Substitutions in a nanobody against an Ancylobacter mangrovi GAF domain-containing protein

Target sequence: MKAAQDIGGRFDAVLSALLDGTAGSRTTLRIDLPEFGFHVNDVAGEARRPEEKSLRGETGIDQRAVETVKWLDRERRPLIQGDLSNTDVPAPQALIEIYGARAQMLAPIIVKDALQGWISVHYSKGARDWSAADTAALDEAVKSVQAIIAPYAGRL

Starting nanobody: QVQLVESGGGLVQAGGSLRLSCAASGFTFGIPVAYWYRQAPGKEREWVAAIMIRTGVSRYADSVKGRFTISRDNAKNTVYLQMNSLKPEDTAVYYCNVEANRGPYRLDKYWGQGTQVTVSA

Folding the sequences together gives this model.
Amino acid sequence: MKAAQDIGGRFDAVLSALLDGTAGSRTTLRIDLPEFGFHVNDVAGEARRPEEKSLRGETGIDQRAVETVKWLDRERRPLIQGDLSNTDVPAPQALIEIYGARAQMLAPIIVKDALQGWISVHYSKGARDWSAADTAALDEAVKSVQAIIAPYAGRL
Amino acid sequence: QVQLVESGGGLVQAGGSLRLSCAASGFTFGIPVAYWYRQAPGKEREWVAAIMIRTGVSRYADSVKGRFTISRDNAKNTVYLQMNSLKPEDTAVYYCNVEANRGPYRLDKYWGQGTQVTVSA
Repeated sequence: MKAAQDIGGRFDAVLSALLDGTAGSRTTLRIDLPEFGFHVNDVAGEARRPEEKSLRGETGIDQRAVETVKWLDRERRPLIQGDLSNTDVPAPQALIEIYGARAQMLAPIIVKDALQGWISVHYSKGARDWSAADTAALDEAVKSVQAIIAPYAGRL
Repeated sequence: QVQLVESGGGLVQAGGSLRLSCAASGFTFGIPVAYWYRQAPGKEREWVAAIMIRTGVSRYADSVKGRFTISRDNAKNTVYLQMNSLKPEDTAVYYCNVEANRGPYRLDKYWGQGTQVTVSA
């Protein structure tokens, strides 16, 4: 319990820095870490602007069934989507209609050659031309999460 | 066999109310999210409201905020749209739409057949 709260707080801190660094609307981490009770169907960490709805505790969607997640598992590199109304890889309908995302970036978290989780950055104010600085901030967040989970990776 | 059945449409005078229902059956793995859409003659289908079934988190199009309420009764596997203070511009066919789990790693979208709502001046 205490270890799960500690690691969750560290995830939230990484996501808060990413939110600020991209000027995004919401950032999330979804990750399978059974030791800590994290399953990808719920967020393990989240940061968001005050006006944005939270994704915490919304566990009803099978996230690995989502087309963007299937793409991440196949391609093993960041997915950069500047306009969710016009994309080759459809974003989840609920993300758009309920949670208001109009653009997003996703980055995979790979452990022992498995897609263990992913980080998302959502933008709700319209289409977004994601910059090199934005993708660099996302890459840095991936590295931070990898460092946080490294002591536990042998048990996965 | 999965099925969505809308009901509750009809003719109503401006200022009146209607309650639409969308009854779902055959969805063994559950429906995490439901939506209402509408399509007026000669116009594109437009989103009206949405609800996350487990939590009740909901959102509405600006044109219906404060007049329409989406809700659900999970025991009956039914989603509702309460429409108050109806205006002639609300005249449309209203469609229930869901995303439904169909097994591990399978999430499919389903549409009902629609129910007509006509609001007279």

The site spans the target's loop residues K53 and E58 to D62 and the helical stretches around R64 and Q93 to Y99. Every structure and effect below is a model's prediction, plausible but untested. Numbering runs sequentially along each chain, and residues belong to the nanobody unless marked as the target's. Each design modifies the baseline, the best sequence so far.

Q: In CDR2, M52 rests against target E58, I98 and Y99, and the S58 backbone hydrogen-bonds to target K53. Is binding lost with M to P at position 52 and S to A at position 58?

A: Yes, predicted binding declines sharply. The model cannot place the nanobody reliably. Proline may distort the strand and sacrifice methionine's packing, though neither substitution is isolated.

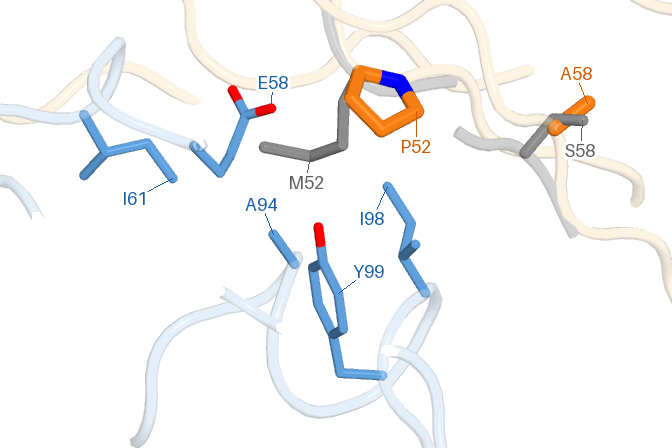
M to P at 52 and S to A at 58, overlaid on the earlier pose near target E58, I98 and Y99, with old side chains gray, new ones orange and target residues blue. These views use one predicted model apiece and draw its polar contacts as dashes; the text counts only contacts that most of the models share.

Q: R59 in CDR2 forms a salt bridge with target E97, and N101 in CDR3 hydrogen-bonds to the target G60 backbone. How do R to Y at position 59 and N to V at position 101 change affinity?

A: They probably lower it greatly. No dependable pose emerges, plausibly because both polar anchors are gone.

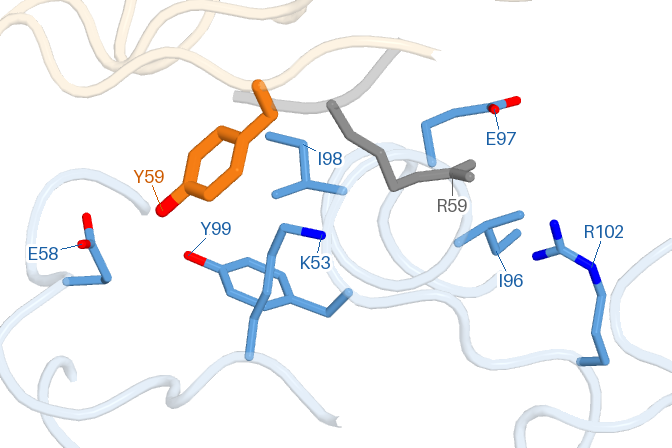
R to Y at 59, near target K53, E97 and I98.

Q: R54 in CDR2 hydrogen-bonds to target T59 and the target G57 backbone. Is binding preserved, improved or reduced following R to K at position 54?

A: Preserved, the model predicts. Lysine reaches only target T59, so the other bond seems dispensable. The baseline keeps arginine.

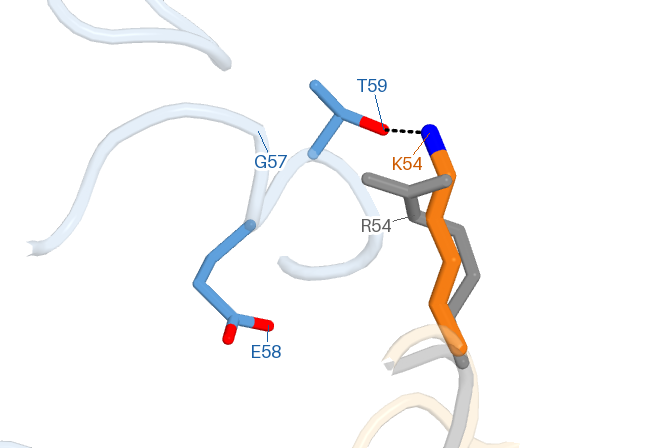
R to K at 54, beside target G57 and T59.

Q: Y105 in CDR3 lies against target R64, its backbone bonding to target D62. Identify the impact of Y to F at position 105 on binding strength.

A: Predicted strength is essentially unaffected. Phenylalanine retains these contacts and adds a backbone bond to target K70, suggesting the hydroxyl matters little. The baseline stands.

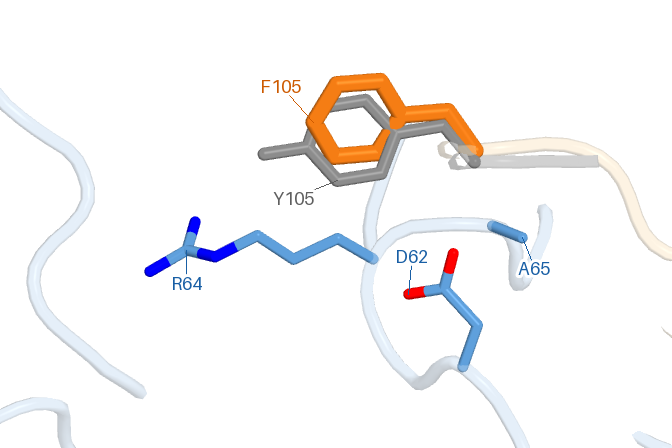
Y to F at 105, beside target D62 and R64.

Q: V57 in CDR2 leans on target K53. Does V to F at position 57, with Y to F at position 105 again, render the binder less effective?

A: Yes, far less effective in the model. F57 additionally reaches target I98, while M52 loses target Y99 and R59 loses packing and a backbone bond with target E97. Since F105 alone is neutral, the bulky F57 likely crowds its neighbours.

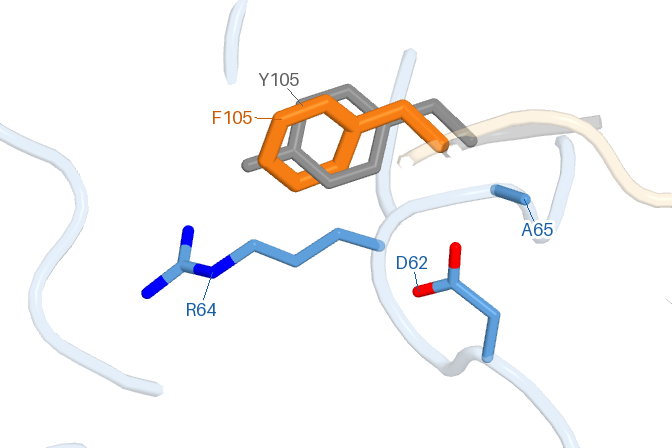
Y to F at 105, with target D62, R64 and A65.

Q: In CDR3, P104 grazes target D62, and L107 grazes target I61 and A65. Is binding lost with P to K at position 104 and L to T at position 107?

A: Yes, modelled binding declines. K104 finds no lasting partner, T107 only skims target A65, and N97 loses its bond to target Q93. A looser loop or reduced nonpolar surface could be responsible.

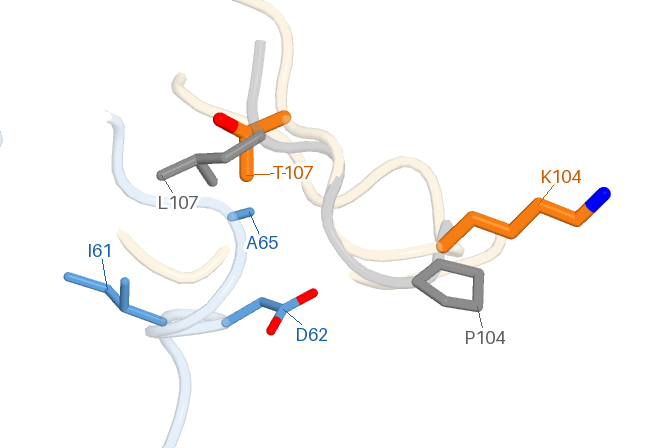
P to K at 104 and L to T at 107, near target I61, D62 and A65.

Q: N101 bonds to the target G60 backbone. How does N to L at position 101 change affinity?

A: It probably lowers it greatly. Leucine merely brushes target G60 and D62. Although similar in size, it cannot donate a side-chain hydrogen bond, which this exposed backbone appears to need.

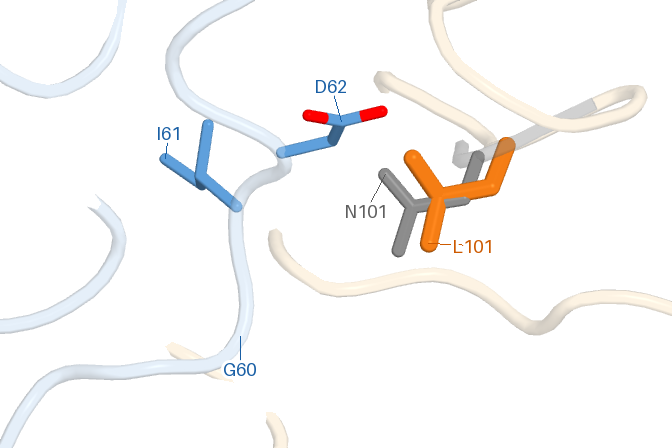
N to L at 101, facing target G60 to D62.

Q: V57 meets target K53, and L107 lightly touches target I61 and A65. Is binding preserved, improved or reduced following V to I at position 57 and L to I at position 107?

A: Reduced, by prediction. I57 still meets target K53 and I107 settles against target A65, so the contacts offer no clear explanation.

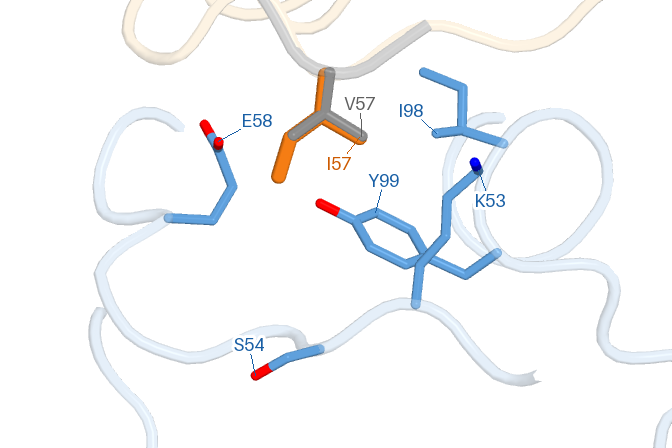
V to I at 57, near target K53, I98 and Y99.

Q: Y35 in CDR1 lies against target Q93 and E97 and bonds to the target A94 backbone. E99 in CDR3 skims target Q93 and A94. Identify the impact of Y to R at position 35 and E to R at position 99.

A: Predicted strength decreases steeply, and the pose becomes uncertain. Long, positive side chains may repel each other here, and the aromatic face against the helix is gone.

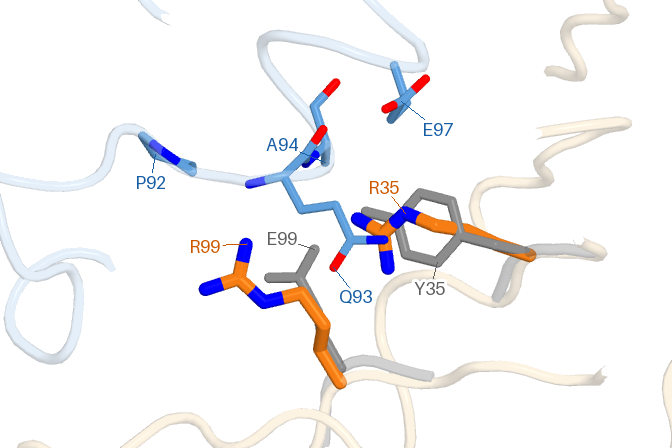
Y to R at 35 and E to R at 99, overlaid on the earlier pose near target Q93, A94 and E97.

Q: L107 sits loosely over target I61 and A65. Does L to F at position 107 render the binder less effective?

A: No, it is predicted to be more effective. The ring packs against both, apparently covering a nonpolar patch that leucine underfills. E99 also gains packing and a hydrogen bond with target Q93. This becomes the baseline.

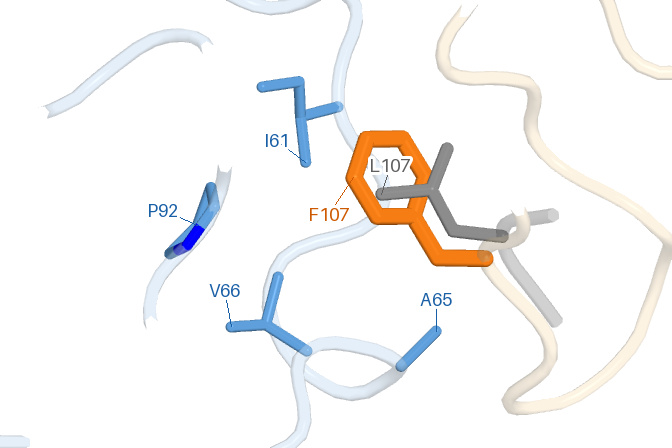
L to F at 107, over target I61, A65 and V66.

Q: In CDR2, A50 contacts target I98, and T55 both touches and hydrogen-bonds to target E58. Is binding lost with A to G at position 50 and T to S at position 55?

A: No, predicted binding improves. S55 keeps the hydrogen bond, G50 hardly reaches target I98, and Y35 now packs there. Trimming may let the helix sit closer, though the credit cannot be divided. Both substitutions enter the baseline.

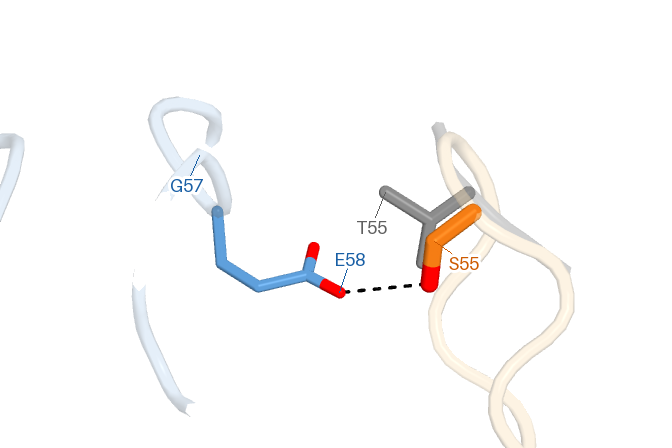
T to S at 55, beside target G57 and E58.

Q: Y35 now covers target Q93, E97 and I98 and bonds to the target A94 backbone, while D108 in CDR3 has no regular partner. How do Y to F at position 35 and D to E at position 108 change affinity?

A: They probably raise it. F35 trades the bond for packing on target A94, and E99 engages target P92 and the target Q93 backbone. E108 stays clear of the target, so a snugger ring is a plausible but unproven cause. Both join the baseline.

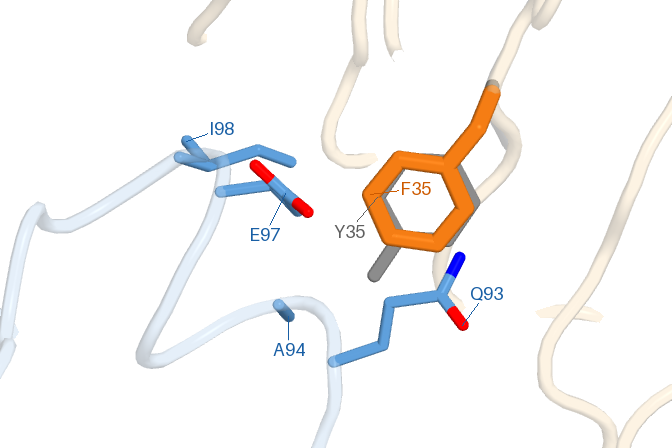
Y to F at 35, against target Q93, A94, E97 and I98.

Q: S58 brushes target K53, and N101 now bonds to the backbone of target G60 and D62. Is binding preserved, improved or reduced following S to L at position 58 and N to D at position 101?

A: Reduced, the model suggests. The L58 backbone bonds to target K53, but D101 loses asparagine's bonds. Aspartate, like leucine, lacks a donor, and target D62 may repel it, although L58 could also contribute.

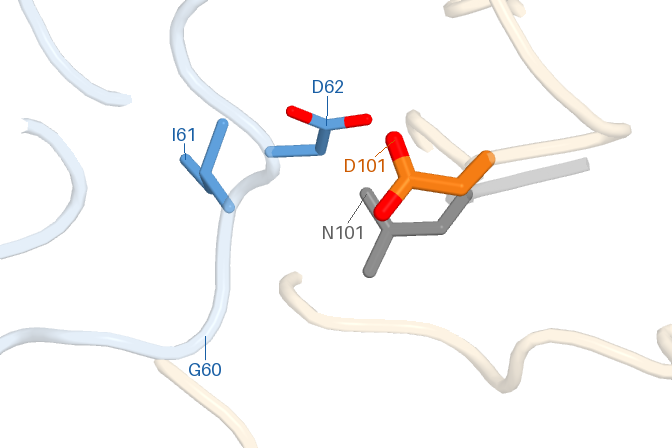
N to D at 101, facing target G60 to D62.

Q: G103 in CDR3 grazes target D62, and Y105 rests on target R64 and K70, its backbone bonding to the latter. Identify the impact of G to K at position 103 and Y to V at position 105.

A: Predicted strength is about the same. K103 makes no persistent contact, while V105 packs against target A65 and keeps the backbone bond. The ring seems optional, but the baseline stands.

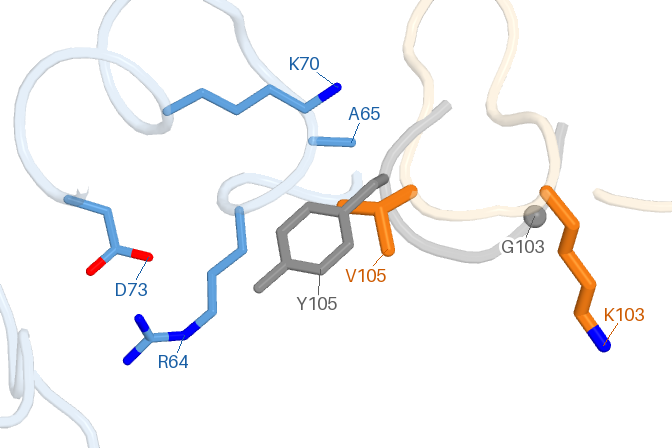
G to K at 103 and Y to V at 105, near target R64, A65 and K70.

Q: V57 leans on target K53, and F107 covers target I61, A65 and V66. Do V to P at position 57 and F to L at position 107 render the binder less effective?

A: Yes, much less effective by prediction. Both new residues only skim their partners, and E99 loses its hold on target P92 and the target Q93 backbone. Leucine undoes an earlier gain, and proline may also disturb CDR2.

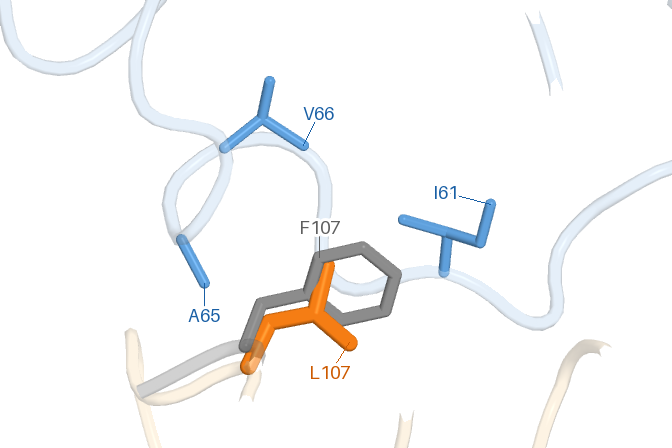
F to L at 107, over target I61, A65 and V66.

Q: Y105 rests on target R64 and K70. Is binding lost with Y to F at position 105 on the present baseline?

A: No, it is predicted to be preserved. The packing fades but the backbone bond to target K70 persists, again suggesting a tolerant position. Tyrosine stays.

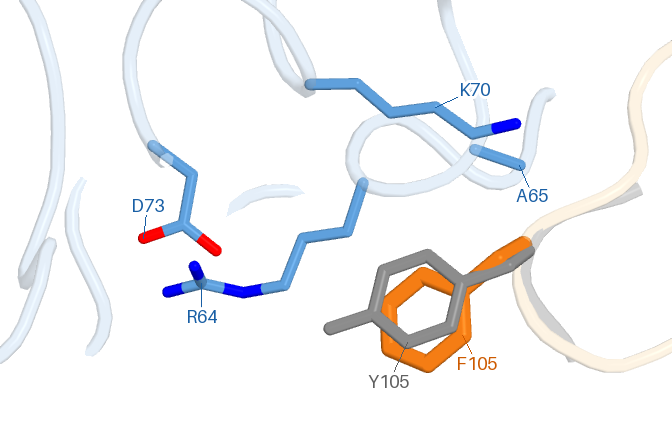
Y to F at 105, near target R64 and K70.

Q: M52 contacts target E58, I98 and Y99, and Y105 contacts target R64 and K70. How do M to T at position 52 and Y to D at position 105 change affinity?

A: They probably lower it greatly. T52 keeps methionine's partners and even bonds to target E58, while D105 retains only its backbone bond. The contacts explain little: threonine may fill the nonpolar space poorly, or position 105 may not tolerate negative charge.

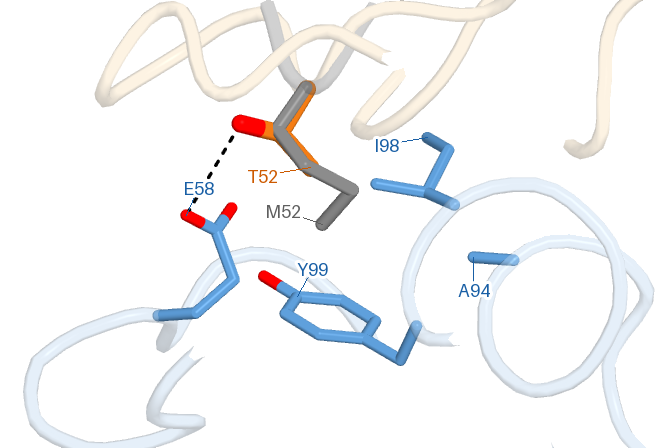
M to T at 52, among target E58, I98 and Y99.

Q: F35 covers target Q93, A94, E97 and I98, and F107 covers target I61, A65 and V66. Is binding preserved, improved or reduced following F to A at position 35 and F to L at position 107?

A: Reduced, in the model. Both smaller side chains make only glancing contact, and Y37 and E99 lose hydrogen bonds to target Q93. The rings probably support the surrounding polar contacts.

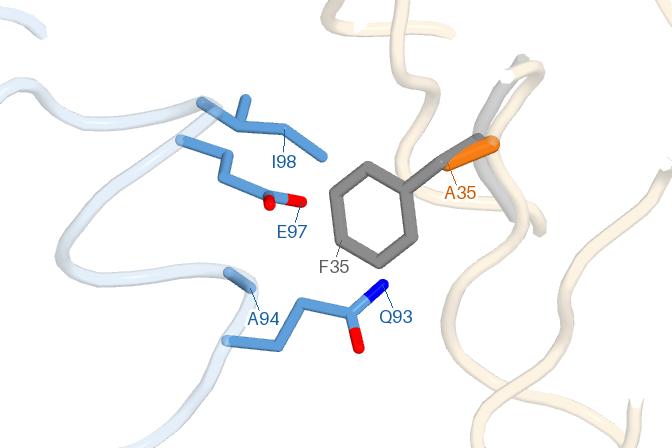
F to A at 35, facing target Q93, A94, E97 and I98.

The best design carries F35, G50, S55, F107 and E108. It is predicted to bind far better than the starting nanobody, with a confidently modelled interface.

Final sequence: QVQLVESGGGLVQAGGSLRLSCAASGFTFGIPVAFWYRQAPGKEREWVAGIMIRSGVSRYADSVKGRFTISRDNAKNTVYLQMNSLKPEDTAVYYCNVEANRGPYRFEKYWGQGTQVTVSA

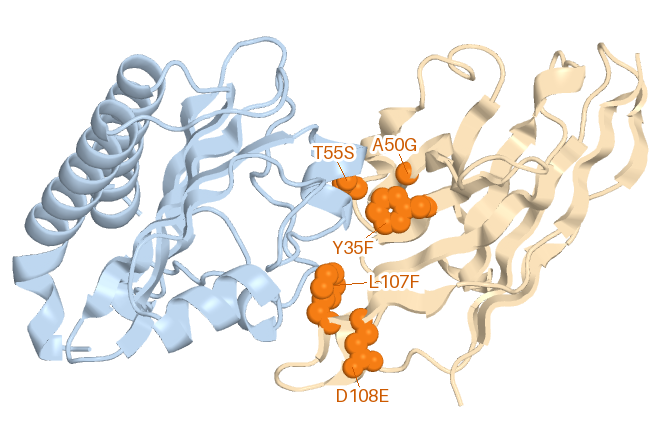
The final complex, target pale blue and nanobody pale orange, with side chains that differ from the start as orange spheres.

The predictions favor an aromatic ring at position 107 over target I61, A65 and V66, and another at 35 against the target helix from Q93 to I98. They favor asparagine at 101 as a donor to the target backbone at G60 and D62. In CDR2, the best design has methionine at 52 against target I98 and Y99, valine at 57, arginine at 59 near target E97, and small residues at 50 and 55, though these are tested only in pairs. Y37, N97, E99 and K109 supply hydrogen bonds around target Q93. Position 54 accepts lysine, and 105 accepts phenylalanine or valine.

The predictions argue against losing the donor at 101, shrinking the ring at 107 or adding bulk at 57. With less certainty about individual blame, they also disfavor proline at 52 or 57, threonine at 52 with aspartate at 105, and arginines at 35 and 99.